# Minibinder design against Mitsuokella RusA

The target was RusA from Mitsuokella, an endonuclease that resolves Holliday junctions in DNA. The site comprised one face of a helix and the neighboring strands, covered by a four-stranded, 64-residue minibinder.

Target sequence: MTKELFITIPVPITENHAFFYRKGMKILNKRGKEWMKNAEDSMRVAMEEQGWQTVNNEKVIVELWHYWPDKRVRDCSNSLKLLCDSIQNAGIVNNDRWLLCRQQDFSVDRENPRLEMRIRRFNNE

Starting binder: QPELRRERFEARDRSGERVEVSRFTLTYKDGITRTMDVTKRMVRRDGKLRPQYFYTNYEERRRQ

Modelled complex:
């Protein structure tokens, strides 16, 4: 199994654009579902290409670089739940409770907005 | 979960340079297929050469 997994996914959409509320429940809308599908597909492809196998019950570091499409104020933490759910759904880990997400930097890239990730087991540092 | 199939081919980028593209097709049990294109670049970050993968051309098709 590779020691490092490198993934680029579509830039996360803001919470206002990913969810709506019904009966006090936060529900994923069509845009949010599409983002998750594309992110999870990219993760599954990365796992196959790079030889990553599901990590079970071990800490995993997820380093994050955000490339935003514009200069509007954004909170990188607002999409973290959706991202961690996607990482679990794709099978990078068996449970997202083991994820140690570490925001590294953010910038603007209008031509290619994206989220870049470097993923590795905690004990391999 | 989905079945993955890979097809590799050469294409040209915006500058006319040849690039190798991997096209993945993910086939899900409900008959939906999803595709994307993957290219790889080596980039320098913090003095270290690291692979950077670009995933583009996400598409979804229903079974016909």
């Amino acid at each position: 199994m590779t020691k490092e997994l490198f993934i680029t996914i579509p830039v996360p959409i803001t919470e206002n654009h990913a969810f709506f509320y019904r009966k006090g429940m936060k529900i994923l809308n069509k845009r949010g579902k599409e983002w998750m599908k594309n992110a999870e597909d990219s993760m599954r492809v990365a796992m196959e290409e790079q030889g990553w196998q599901t990590v079970n019950n071990e800490k995993v570091i997820v380093e994050l670089w955000h490339y935003w499409p514009d200069k509007r104020v954004r909170d990188c933490s607002n999409s973290l739940k959706l991202l961690c759910d996607s990482i679990q759904n794709a099978g990078i880990v068996n449970n997202d409770r083991w994820l140690l997400c570490r925001q590294q930097d953010f910038s603007v890239d209008r031509e290619n907005p994206r989220l870049e990730m470097r993923i590795r087991r905690f004990n391999n540092e | 979960q989905p079945e993955l199939r890979r097809e590799r081919f050469e294409a040209r980028d915006r500058s006319g340079e040849r690039v190798e593209v991997s096209r993945f097709t993910l086939t899900y049990k409900d008959g939906i297929t999803r595709t994307m294109d993957v290219t790889k670049r080596m980039v320098r970050r913090d003095g270290k050469l690291r692979p950077q993968y670009f995933y583009t051309n996400y598409e979804e098709r229903r079974r016909q």

Nothing was measured: all structures were predicted, and each effect on binding was judged from the modelled interface. The starting design was the first lead, and every swap was in the binder.

1. L26A, Y28F and P51A changed a leucine resting on target Asp41 and Val45, a tyrosine hydrogen-bonded to target Asp41 and Arg44, and a proline against target Phe6. The variant was a much poorer predicted binder and could not be placed reliably. Losing both bulk and a hydroxyl over the helix may explain this.

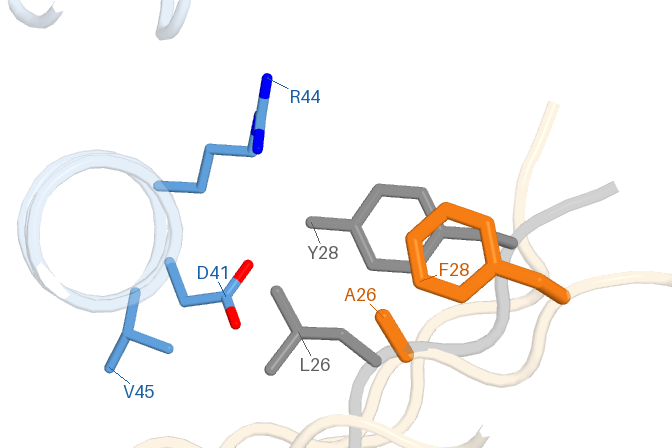
Y28F and L26A overlaid on the earlier pose near target Asp41, Arg44 and Val45, with old side chains gray, new ones orange and target residues blue. Dashes in these pictures mark polar contacts in a single prediction; the text follows the consensus of the predictions, so the two can differ.

2. P2E, R14K and E60Q altered loop residues that had, respectively, touched target Arg44, grazed Glu111 and formed a salt bridge with Lys37. Computed binding went down. Glu2 and Lys14 found no steady partner, and neutral Gln60 only brushed the lysine, so the missing charge pair may have mattered.

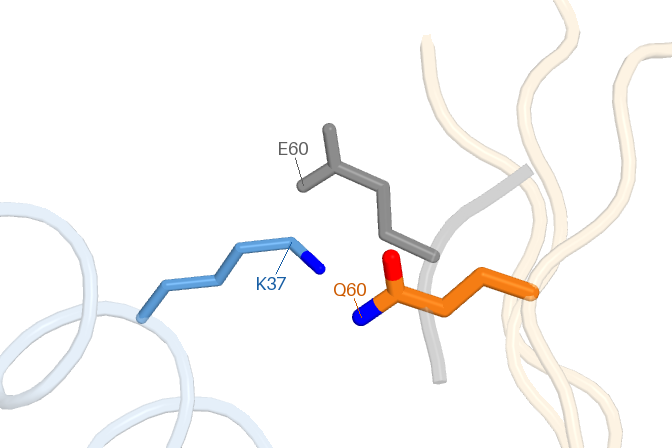
E60Q beside target Lys37.

3. L4V shortened a contact with target Glu48, R34G removed a salt bridge to target Asp41, and R45D reversed a charge paired with target Glu116. The swaps were predicted to destabilize the complex severely, leaving no trustworthy pose. Two salt bridges were forfeited, and Asp45 would probably repel the glutamate.

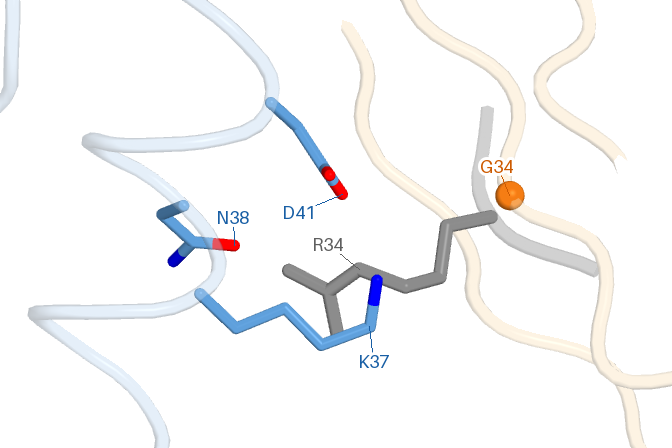
R34G with target Lys37, Asn38 and Asp41.

4. R6H, P51I and Y55E replaced residues that had paired with target Glu49, touched Phe6, and lain against Thr8 and Ser42, respectively. This was expected to hurt. The binder shifted, His6 and Glu55 made little or no contact, and its Arg45 lost target Glu116. Ile51 still reached target Phe6, making the other swaps likelier causes.

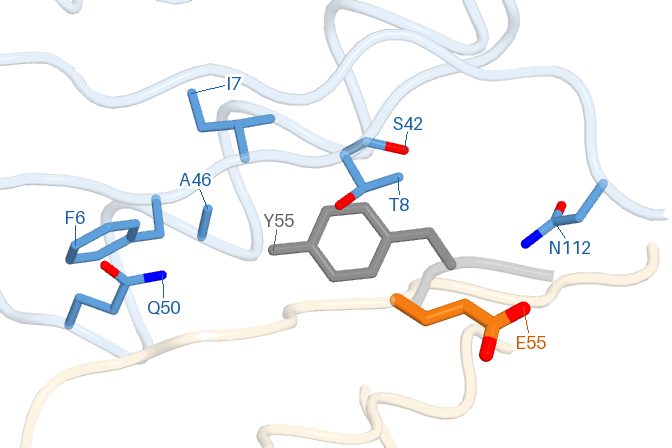
Y55E among target Phe6, Thr8, Ser42 and their neighbors.

5. F24Y added a hydroxyl to a ring lying on target Val45 and Glu49, while R61Y changed a loop residue with no steady contact. Computed binding went up, and the variant became the current lead. Tyr24 kept its packing, reached target Glu48, and hydrogen-bonded to both the side chain and backbone of Glu49, as binder Ser22 also gained a bond to that glutamate. Tyr61 stayed off the target, so the hydroxyl was the likelier source of the gain.

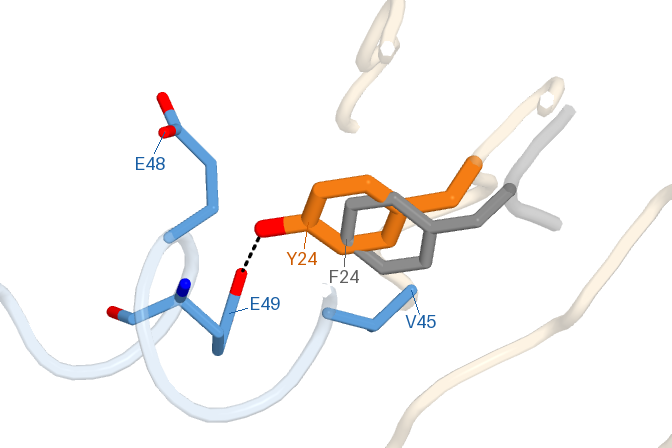
F24Y with target Val45, Glu48 and Glu49.

6. Y24F took that hydroxyl away from target Glu49, and Y28K replaced a ring that now packed and hydrogen-bonded against target Lys37 and Asp41. Binding was predicted to diminish sharply. Phe24 kept only its packing, and Lys28 scarcely met the aspartate despite its opposite charge. The drop exceeded the earlier gain, suggesting that losing Tyr28 contributed.

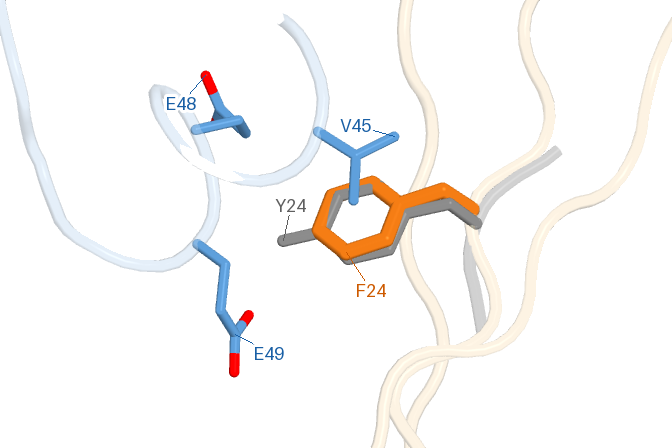
Y24F with target Val45, Glu48 and Glu49.

7. L26I and M36R changed two residues covering target Asp41 and Val45. R45I replaced an arginine that packed on target Trp65, hydrogen-bonded to Tyr67 and paired with Glu116. Computed binding fell steeply. Ile26 kept its contacts and Arg36 added a salt bridge to target Asp41, but Ile45 held nothing. New bonds at the helix apparently could not offset that loss on the strands.

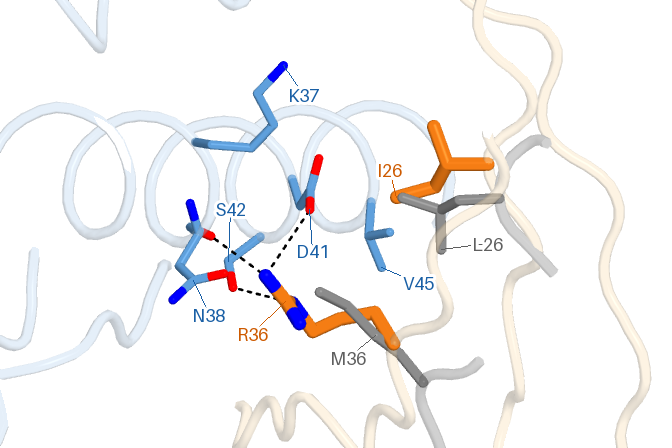
M36R and L26I near target Asn38, Asp41, Ser42 and Val45.

8. Q1P, L26K and P51A altered contacts with target Arg44, the Asp41/Val45 patch and Phe6, respectively. The result was a far poorer predicted binder with no dependable placement. Burying a charge against the valine was plausibly costly, although P51A had also featured in an earlier loss of the pose.

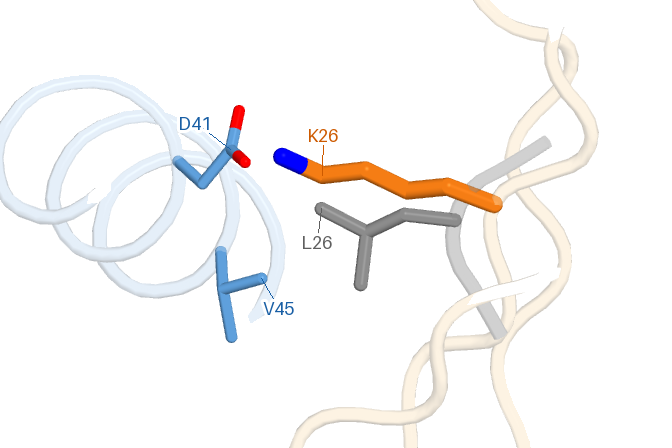
L26K overlaid on the earlier pose near target Asp41 and Val45.

9. L4G removed a side chain spanning target Arg44, Val45 and Glu48, R6S removed a salt bridge to Glu49, and R45Y changed the partner of Trp65, Tyr67 and Glu116. Together they were expected to hurt badly. Tyr45 still met target Trp65 and hydrogen-bonded to Glu116, but offered no charge. The binder's Arg8 also lost its bridge to target Glu49, so both halves of the interface probably suffered.

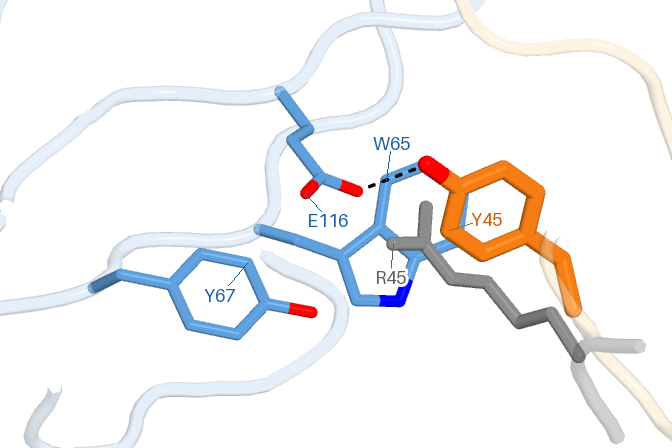
R45Y with target Trp65, Tyr67 and Glu116.

10. L26I, R45L and P51F revisited the residues on target Asp41/Val45, Trp65/Tyr67/Glu116 and Phe6, respectively. Computed binding dropped a long way. Ile26 again preserved its contacts, Leu45 retained only the tryptophan, and Phe51 hardly reached its partner. Hydrophobic contact seemed an inadequate substitute for arginine's polar bonds.

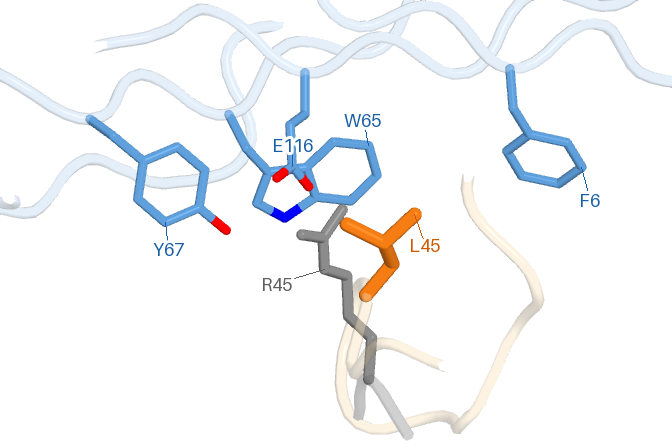
R45L with target Phe6, Trp65, Tyr67 and Glu116.

11. P2D changed the proline against target Arg44, and L26Y enlarged the leucine over target Asp41 and Val45. The pair was predicted to destabilize the complex greatly, and no reliable arrangement emerged. The ring may have been too bulky for the space over the helix.

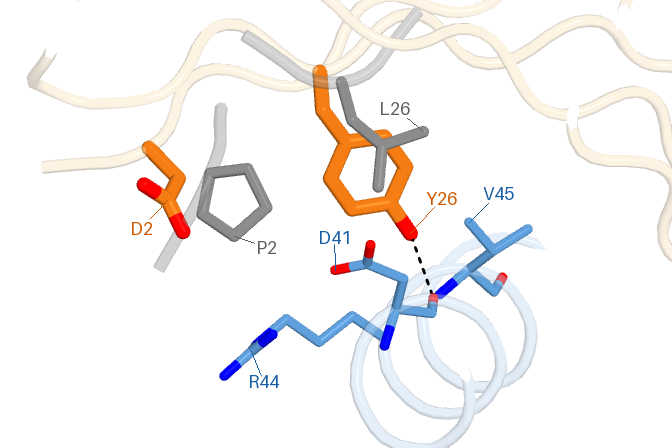
L26Y and P2D near target Asp41, Arg44 and Val45.

12. R6Y replaced a salt-bridge partner of target Glu49, and L26D changed the leucine on target Asp41 and Val45. Predicted binding diminished drastically, and the binder's position was again uncertain. Besides the lost bridge, placing an acid beside an aspartate and a nonpolar valine was a likely penalty.

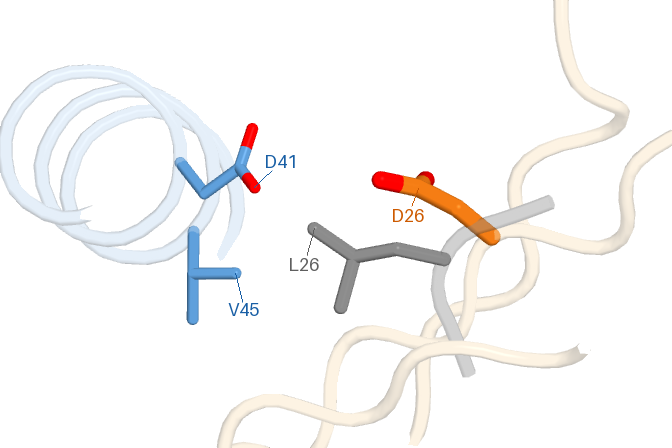
L26D overlaid on the earlier pose near target Asp41 and Val45.

13. P2S, R34K and R50W changed residues that had touched target Arg44, bonded to Asn38 and Asp41, and lain on Phe6 and Arg118, respectively. This variant was a poorer predicted binder. Lys34 kept both bonds and Trp50 added target Trp65, while Ser2 lost contact and binder Tyr28 lost its bond to target Lys37. These mixed changes did not clearly explain the decline.

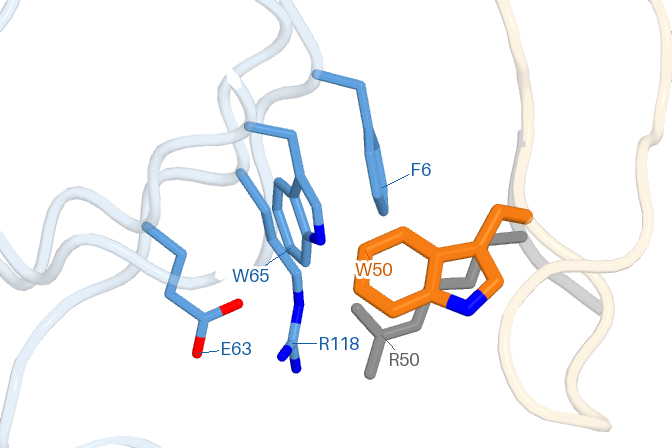
R50W with target Phe6, Glu63, Trp65 and Arg118.

14. L4A trimmed the leucine on target Arg44, Val45 and Glu48, R34Y replaced the partner of Asn38 and Asp41, and R50Q changed the arginine on Phe6 and Arg118. Computed binding went far down. Ala4 and Tyr34 merely skimmed the helix, and Gln50 kept only target Phe6. New hydrogen bonds from binder Gln52 and Tyr53 apparently could not compensate.

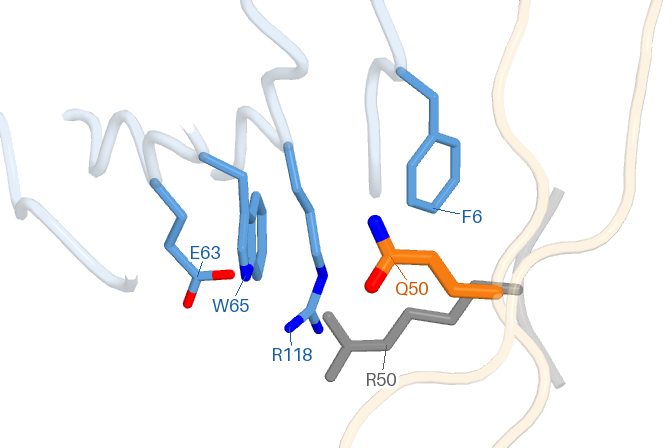
R50Q with target Phe6, Glu63, Trp65 and Arg118.

15. L4F, Y28Q and R50N replaced residues covering target Arg44/Val45/Glu48, Lys37/Asp41 and Phe6/Arg118, respectively. They were expected to hurt considerably. Phe4 retained only target Glu48, Gln28 only a hydrogen bond to Asp41, and Asn50 almost nothing. Thinner packing at all three places was the probable cause.

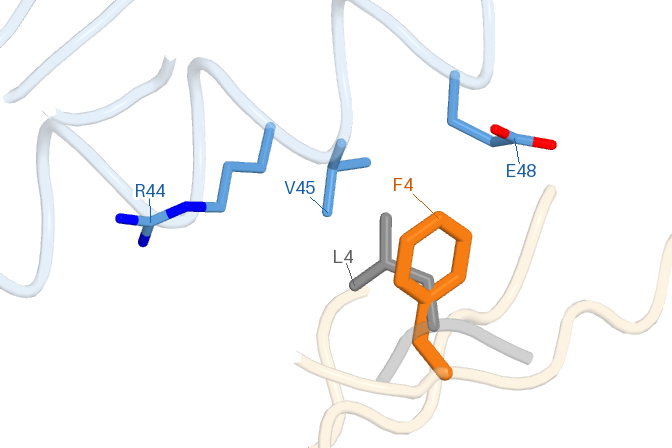
L4F with target Arg44, Val45 and Glu48.

16. R45I, Q52N and Y53L changed the binder's two partners of target Glu116 and a tyrosine that lay on Phe6, Glu49 and Gln50 and made a backbone hydrogen bond with Thr8. The complex was predicted to be strongly destabilized. Ile45 touched only target Phe6, Asn52 lost the glutamate, and Leu53 lost Phe6 and Thr8. The hold on the target's strands had probably loosened.

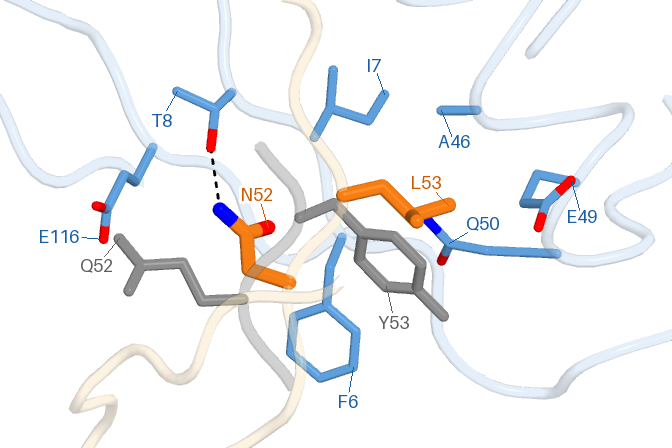
Y53L and Q52N near target Phe6, Thr8, Glu49, Gln50 and Glu116.

17. R50M replaced the arginine on target Phe6 and Arg118, F54T changed a residue without steady contact, and Y55S shrank a tyrosine now on target Thr8, Val45 and Ala46. The swaps were predicted to boost binding, and this variant became the current lead. Met50 kept both contacts without putting a positive charge beside target Arg118. Ser55 hydrogen-bonded to target Ser42, binder Val38 reached target Val45, and Thr54 stayed clear. Charge relief alone seemed insufficient, since the other neutral replacements at position 50 had come in poorer variants; fit probably counted too, though no swap was isolated.

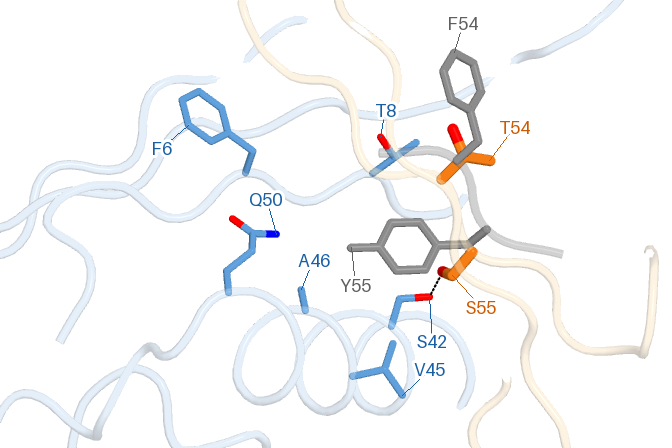
Y55S and F54T near target Thr8, Ser42, Val45 and Ala46.

That variant, carrying F24Y, R50M, F54T, Y55S and R61Y, was the best overall. It was a far better predicted binder than the start, with a confidently modelled interface.

Final binder: QPELRRERFEARDRSGERVEVSRYTLTYKDGITRTMDVTKRMVRRDGKLMPQYTSTNYEEYRRQ

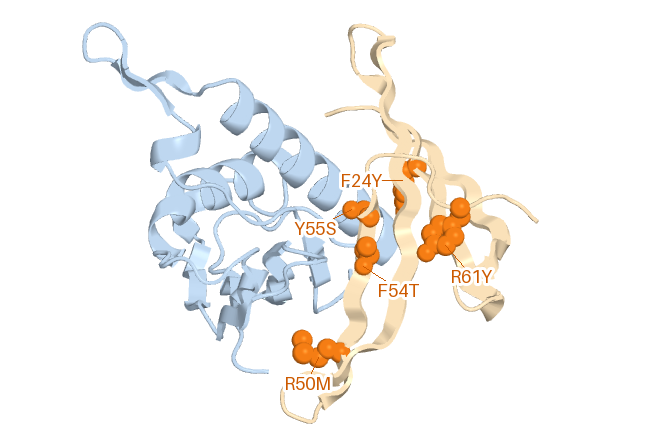
The final complex, with the target pale blue, the binder pale orange and side chains that differ from the start as orange spheres.

Because swaps always came in groups, preferences at single positions remained inferences. On the helix, the predictions favored aliphatic cover for target Val45 and its neighbors from binder Leu4, Leu26 and Met36, with polar partners around it. Binder Arg6, Arg8, Ser22 and Tyr24 served target Glu49, while Tyr28 and Arg34 served Asp41, and a small hydroxyl at binder position 55 suited target Ser42.

On the strands, the predictions favored binder Arg45, which engaged target Trp65, Tyr67 and Glu116 at once; every variant replacing it was a far poorer predicted binder. Binder Gln52 supported the same glutamate, while Pro51, Tyr53 and a flexible, nonpolar Met50 covered target Phe6. The predictions argued against charged, tiny or aromatic residues at binder position 26, resizing Leu4, replacing Tyr28, short polar residues at position 50, and giving up the salt bridges to target Asp41, Glu49 and Glu116.